The target is a CYTH domain-containing protein from an unclassified Oleiphilus. Its binding site comprises part of a helix, the loop that follows it and neighbouring strands. The binder is a nanobody.

Target sequence: MPKEIELKLSVVGESLAVLESLEACLSNQGFVLELQRKPLQNIYYDTPDKILNQHRMALRVRKKGDAFIQTLKTKGKSVSGLSERGEWEWELADNKLDISLLEGLDVWPEGMNLESLNAVFETNFVRHQVLIEWQGSEIELAFDQGEVLSKGKCLPIKEIELELMSGEVEALKSLAAVLGQAIHLKASDTSKAERGYSLLAAS

Starting nanobody sequence: QLQLVESGGGLVQAGGSLRLSCTASGSTYNMGWFRQGPGKEREFVAGISRDSGRTYYVDSVKGRFTISRDNAKNTLYLQMNSLKSEDTAVYYCAAVSTFMPRPLDHWGKGTRVTVSS

The two are predicted to dock like this:
Amino acid sequence: MPKEIELKLSVVGESLAVLESLEACLSNQGFVLELQRKPLQNIYYDTPDKILNQHRMALRVRKKGDAFIQTLKTKGKSVSGLSERGEWEWELADNKLDISLLEGLDVWPEGMNLESLNAVFETNFVRHQVLIEWQGSEIELAFDQGEVLSKGKCLPIKEIELELMSGEVEALKSLAAVLGQAIHLKASDTSKAERGYSLLAAS
Amino acid sequence: QLQLVESGGGLVQAGGSLRLSCTASGSTYNMGWFRQGPGKEREFVAGISRDSGRTYYVDSVKGRFTISRDNAKNTLYLQMNSLKSEDTAVYYCAAVSTFMPRPLDHWGKGTRVTVSS
């Protein structure tokens, strides 16, 4: 099972210049780079009984430019913003959930009916991202800004994610500490999916 | 070992101009200028990417300083106009020799710029 290791940091407060502060911080650390802007549109799927959420799983189809990506994330751990989860990704031909790609997996709860999966909420945000080397590790740095959407209600998305592509978790913590000197950040264990379900339940 | 040698520093009156040069002993990727004023920490001044040629500046120098590079000569330039006393510093050239973005890790010894009022 492929694993995702990342550190999630929520931006605290109403600052309008977070991207500029991030760029300045990276420049002061000696980076000369460009963050790549990527609009991301995501549709999350679950059963009517929310079986995936009950088992701390998340299933989505993401539109990323002209590409469509189906992602299944499994139950994992998250402590002080640092998380580790199982993750599968598939490239799709269109913006529709492909159940056939899910049928061979052995992760499904008893009684799971894949044919009953329906859209439950969306997230729409702009990601500014770059892959960097930091202290011998490869880290994908992303700043996400946008919203979680359900039934005409929304919650904000404003957060930095540091994903370990190779190397040591200590590099994530080191980079987070540096970013925290320039941007008011708080470690967060609440995923975008969890926020979507919380919004869905409140309605 | 990549070597970076700065030149062009000196004494100039406020409002004046200087052009700094930095010659690299071999191929470089992204490059930049940093400076360290008296009693201050080193700060970023300007950067330029190799592939896109896109330039980056700290706010205090925007509109006054221009970074450029000549890849055929392995040379980086900083044109400094409308100089202020606050620009007084040792200016360091820095670079990486690899494509993967990482903190600039090859440094010159610096060239001193003094702006008199």

Residues are numbered sequentially along each chain, not by an antibody scheme, and all substitutions are in the binder. The structures and binding effects are computed rather than measured, and may be mistaken.

## Arg102 to Tyr

Changing Arg102 to Tyr, in the third binding loop (CDR3), is predicted to weaken binding greatly. Arginine forms a salt bridge with target Glu133, whereas the variant has no reliable bound structure. Neutral tyrosine probably suits this acidic neighbour poorly.

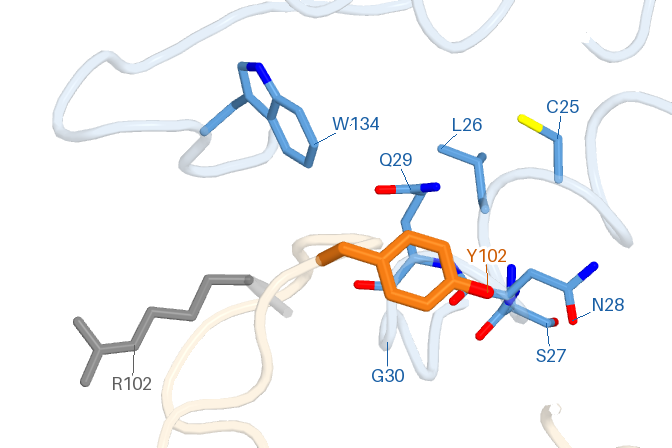
Arg102 to Tyr is overlaid on the earlier pose near target Gly30 and Trp134, with the old side chain gray, the new one orange and target residues blue. Only one of the repeated predictions is pictured each time, with dashes for its possible hydrogen bonds; the text goes by what most predictions agree on, which may be fewer bonds.

## Gly47 to Ser

The framework substitution Gly47 to Ser ranks far worse than the start. Glycine only grazes target Val32, and with serine the binding mode becomes uncertain. A polar side chain may be unwelcome beside this hydrophobic residue.

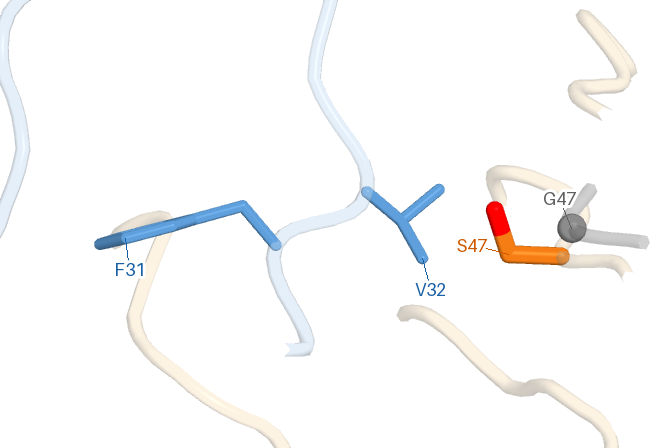
Gly47 to Ser is shown with target Phe31 and Val32.

## Pro101 to Phe and Leu104 to Gln

Together, Pro101 to Phe and Leu104 to Gln are expected to reduce affinity sharply. The original residues rest against target Leu33 and Val32, respectively, and make backbone hydrogen bonds with target Glu133 and Gly30. The variant cannot be placed reliably, and either substitution could disturb this fit.

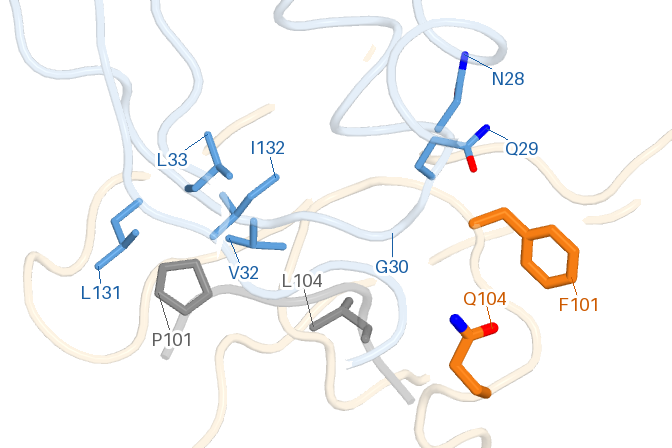
Pro101 to Phe and Leu104 to Gln are overlaid on the earlier pose near target Gly30, Val32 and Leu33.

## Arg54 to Tyr

With Arg54 to Tyr, in CDR2, the nanobody is predicted to bind far better. Arginine forms a salt bridge with target Glu34. Tyrosine instead lies against both Leu33 and Glu34 and hydrogen bonds to the Leu33 backbone. Nearby, binder Tyr56 shifts from target Val32 and Leu33 to Ser27.

The ring's packing and the new hydrogen bond plausibly outweigh the salt bridge, since surface charges already interact well with water. This variant becomes the best design so far.

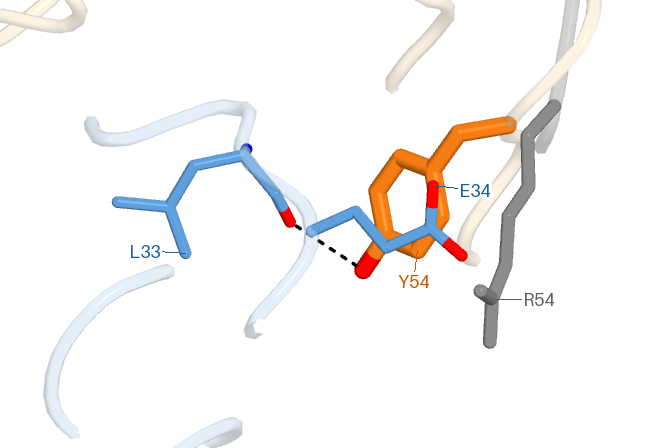
Arg54 to Tyr is shown with target Leu33 and Glu34.

## Asn30 to Ala

Predicted binding is greatly reduced by Asn30 to Ala, in CDR1. Asparagine contacts target Val32 and hydrogen bonds to its backbone. Alanine's methyl group cannot make that bond, which may explain why no dependable complex emerges.

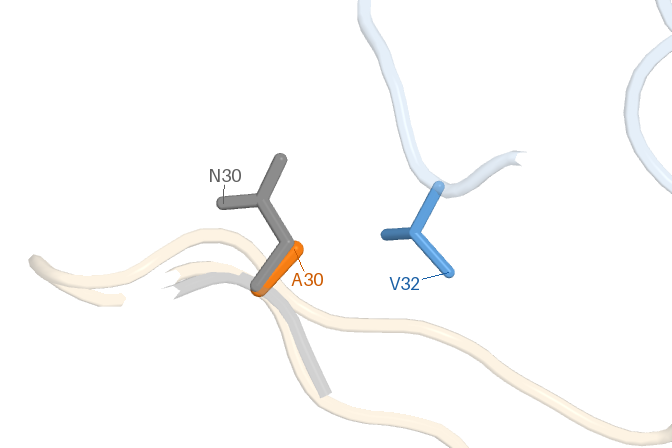
Asn30 to Ala is overlaid on the earlier pose beside target Val32.

## Pro103 to Gln

Pro103 to Gln ranks far worse than the best design so far. Proline nestles against target Gly30, Phe31 and Trp134, while the variant's placement is uncertain. Flexible, polar glutamine probably sacrifices both loop rigidity and the fit to this aromatic patch.

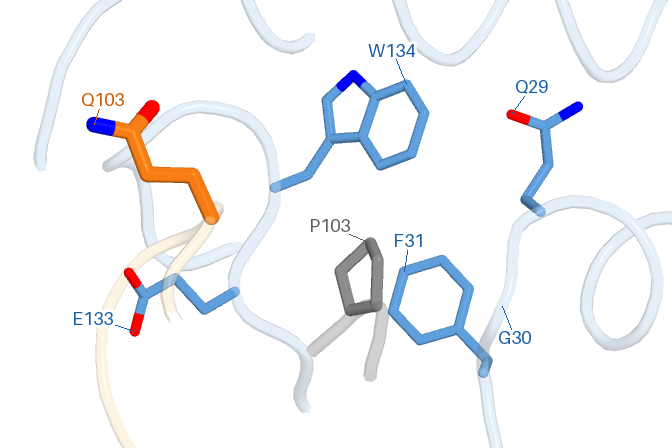
Pro103 to Gln is overlaid on the earlier pose near target Gly30, Phe31 and Trp134.

## Met31 to Leu and Tyr56 to Pro

Combining Met31 to Leu with Tyr56 to Pro is predicted to weaken binding greatly. Met31 has marginal contact with target Val32, and Tyr56 leans on target Ser27. The variant yields no trustworthy pose. Proline removes the aromatic ring and may distort the backbone, but its effect cannot be separated from leucine's.

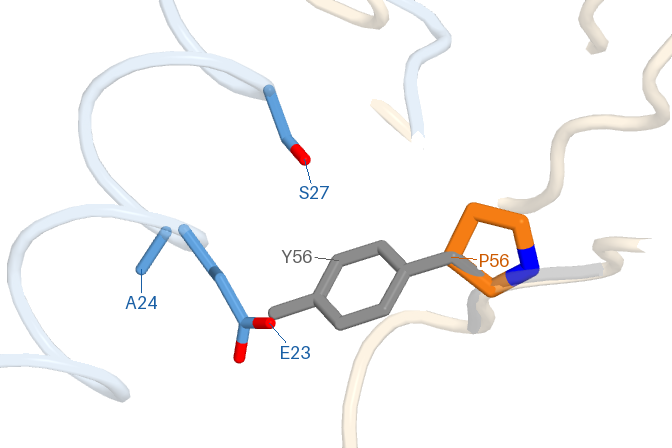
Tyr56 to Pro is overlaid on the earlier pose near target Glu23, Ala24 and Ser27.

## Met100 to Arg

The Met100 to Arg variant is predicted to bind far worse. Methionine lies across target Leu131, Ile132, Glu133 and Glu138. Despite the nearby acids, arginine gives no convincing complex, perhaps because its bulky charged tip fits poorly on the hydrophobic part of these strands.

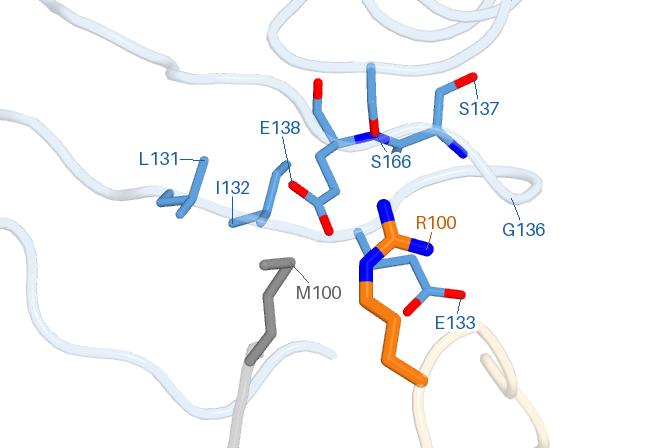
Met100 to Arg is overlaid on the earlier pose near target Leu131, Ile132, Glu133 and Glu138.

## Phe99 to Arg

Phe99 to Arg is expected to enhance affinity. Neither residue makes a persistent contact with the target, so the contacts do not explain the gain, although long-range attraction to the acidic site is possible. Arg99 is carried forward with Tyr54.

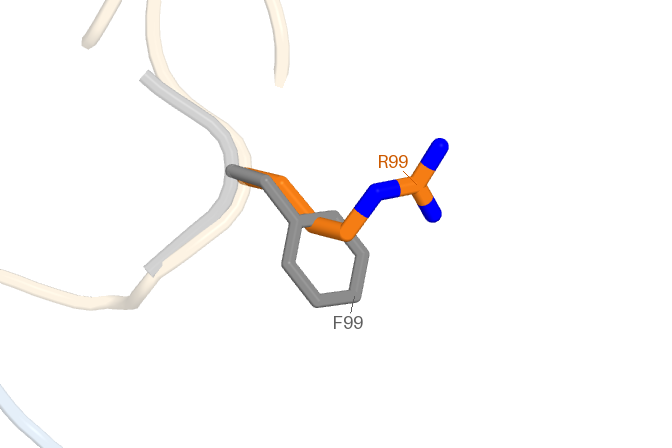
Phe99 to Arg is shown, with no target residue near enough to draw.

## Ile48 to Leu and Leu104 to Ile

The pair Ile48 to Leu and Leu104 to Ile ranks far worse. Position 48 only skims target Val32 in either form. Ile104 keeps the backbone hydrogen bond to target Gly30 but loses leucine's packing against Val32. Binder Tyr54, Tyr56 and Pro103 also lose packing against target Leu33, Ser27 and Gly30, respectively. Isoleucine branches closer to the backbone and may fit less well, though neither substitution is tested alone.

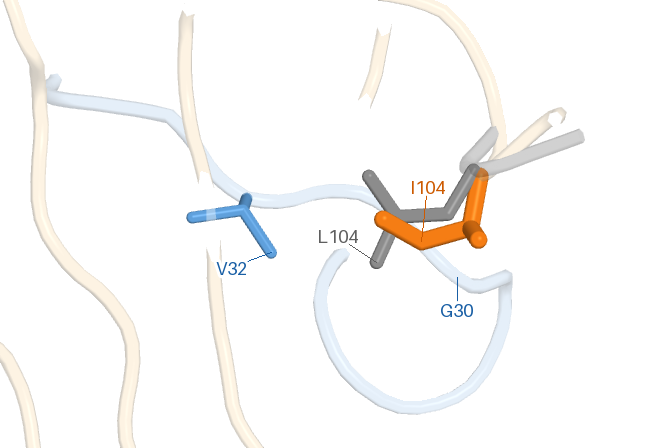
Leu104 to Ile is shown with target Gly30 and Val32.

## Pro103 to Gly and Leu104 to Lys

With Pro103 to Gly and Leu104 to Lys, predicted binding is greatly reduced. The original pair covers target Gly30, Phe31, Val32 and Trp134, and the variant has no well-defined pose. Glycine loosens the loop and lysine brings charge to a nonpolar surface, so either could be responsible.

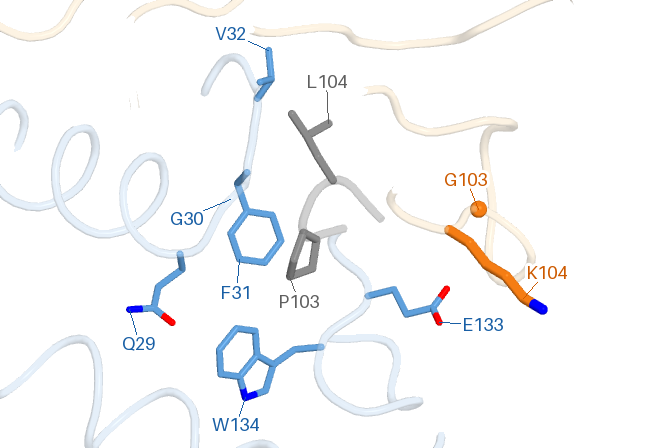
Pro103 to Gly and Leu104 to Lys are overlaid on the earlier pose near target Phe31, Val32 and Trp134.

## Ser97 to Thr and Arg102 to Lys

With Ser97 to Thr and Arg102 to Lys, predicted binding is improved. Position 97 has no lasting target contact before or after. Lys102 keeps a positive charge and still lies against target Glu133, though without arginine's salt bridge. That bridge therefore seems dispensable, but the contacts do not reveal which substitution helps. Both join the best design so far.

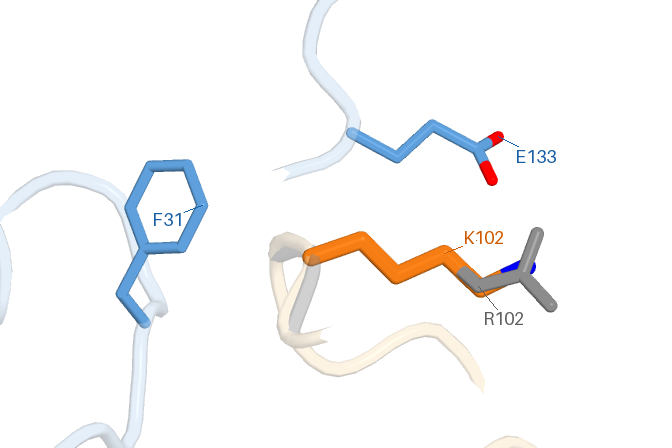
Arg102 to Lys is shown with target Phe31 and Glu133.

## Lys102 to Leu

Lys102 to Leu is expected to reduce affinity sharply. Lysine sits against target Glu133, whereas leucine leaves the bound arrangement in doubt. Taken with the tyrosine variant, this suggests that positive charge on a long, flexible side chain matters here.

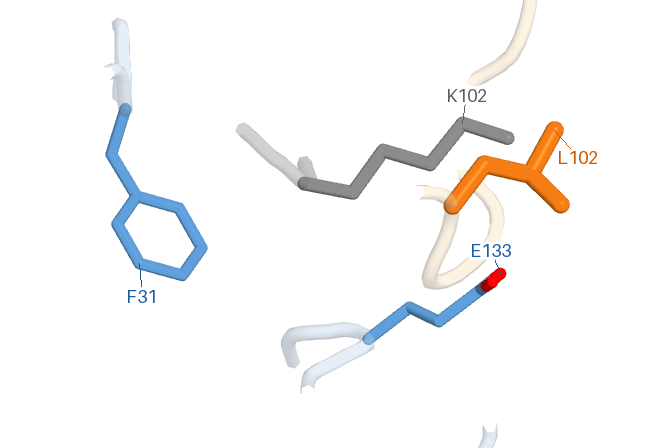
Lys102 to Leu is overlaid on the earlier pose near target Phe31 and Glu133.

## Gly47 to Leu and Met100 to Tyr

A variant carrying Gly47 to Leu and Met100 to Tyr is predicted to bind far worse. Leu47 now reaches target Gly30 and Val32, and binder Phe44 gains contact with target Asn28. Tyr100 hydrogen bonds to target Glu138 but loses Leu131.

Meanwhile, binder Tyr54, Tyr56 and Pro103 lose packing against target Leu33, Glu23 and Gly30, respectively. The added bulk may buy local contacts at the expense of the wider fit.

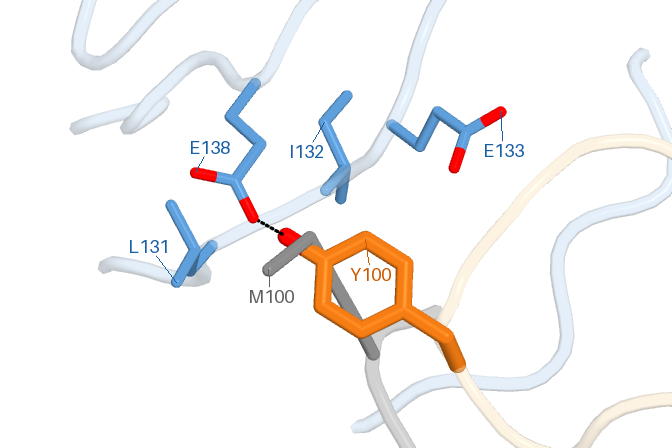
Met100 to Tyr is shown with target Leu131, Ile132, Glu133 and Glu138.

## Pro103 to Met

Pro103 to Met is predicted to weaken binding greatly. Proline's fit against target Gly30, Phe31 and Trp134 gives way to an uncertain pose. Since nonpolar methionine fares poorly, as glutamine does, the ring's shape and rigidity probably matter more than hydrophobicity alone.

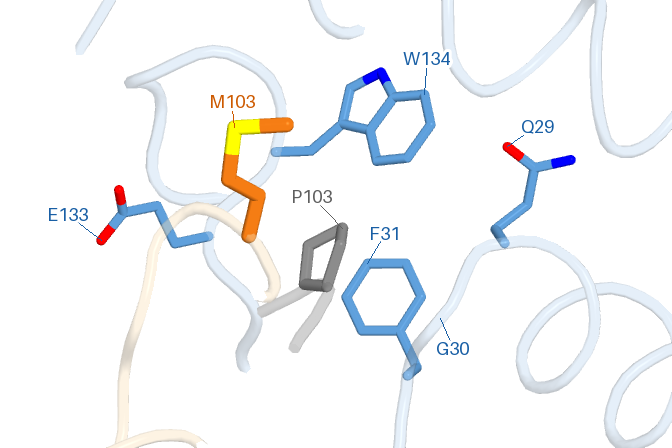
Pro103 to Met is overlaid on the earlier pose near target Gly30, Phe31 and Trp134.

## Met100 to Ile

After Met100 to Ile, predicted binding is essentially unchanged. Isoleucine retains contact with target Leu131, Ile132 and Glu133 but not Glu138, suggesting that this last contact contributes little. The best design so far keeps methionine.

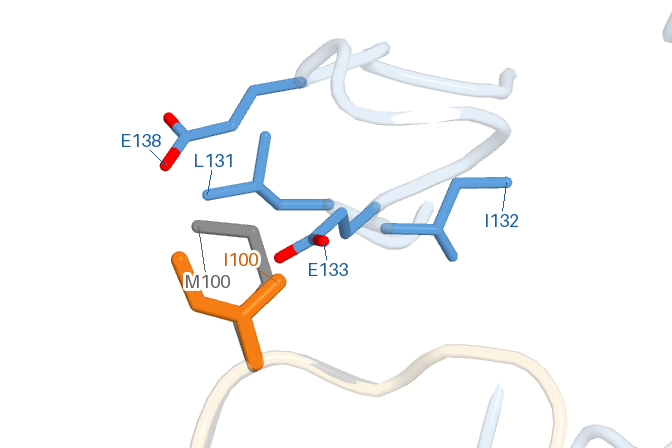
Met100 to Ile is shown with target Leu131, Ile132, Glu133 and Glu138.

## Ile48 to Phe and Met100 to Glu

Ile48 to Phe with Met100 to Glu ranks far worse. Position 48 still only brushes target Val32, while Glu100 loses methionine's packing and places a negative charge near target Glu133. Binder Tyr56 shifts from the target helix to Val32 and Leu33, among other rearrangements. Charge repulsion is a plausible cause, although Phe48 may contribute.

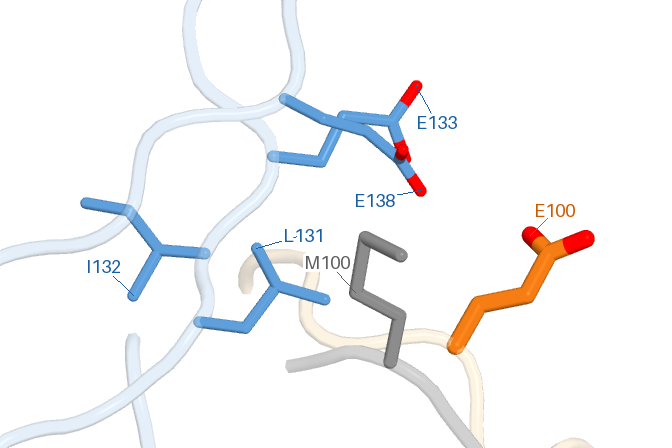
Met100 to Glu is shown with target Leu131, Ile132, Glu133 and Glu138.

## What the predictions favor

The best design overall carries Arg54 to Tyr, Ser97 to Thr, Phe99 to Arg and Arg102 to Lys. It has a confidently modelled interface and is predicted to bind far better than the start.

Final sequence: QLQLVESGGGLVQAGGSLRLSCTASGSTYNMGWFRQGPGKEREFVAGISRDSGYTYYVDSVKGRFTISRDNAKNTLYLQMNSLKSEDTAVYYCAAVTTRMPKPLDHWGKGTRVTVSS

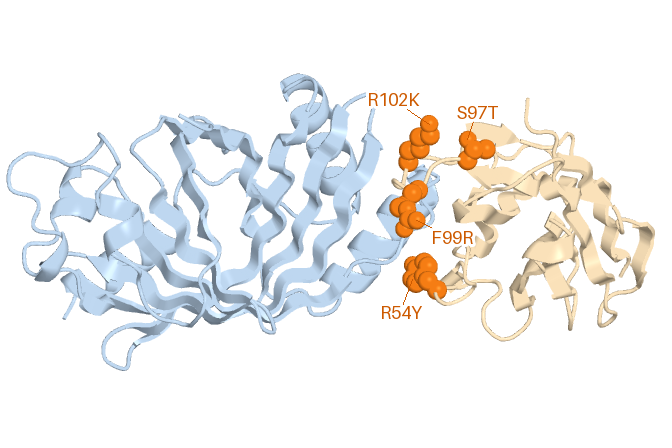
The final complex is shown with the target pale blue, the binder pale orange and side chains that differ from the start as orange spheres.

The predictions favor a binder that hydrogen bonds to the target's backbone and packs closely around those bonds. Binder Asn30, Tyr54 and Leu104 do this along the target loop, at Val32, Leu33 and Gly30, while binder Pro101 pairs with the backbone of target Glu133.

Within CDR3, they favor proline at 103 against target Phe31 and Trp134, methionine or isoleucine at 100 against target Leu131 and Ile132, and lysine or arginine at 102 beside target Glu133. Arginine is preferred to phenylalanine at 99, despite making no steady contact.

They disfavor alanine at 30, serine at 47, tyrosine or leucine at 102, replacement of Pro103 and charge at 100. Bulky residues at 47 and 100 and replacements for Leu104 also look unfavorable, although that evidence comes largely from paired substitutions.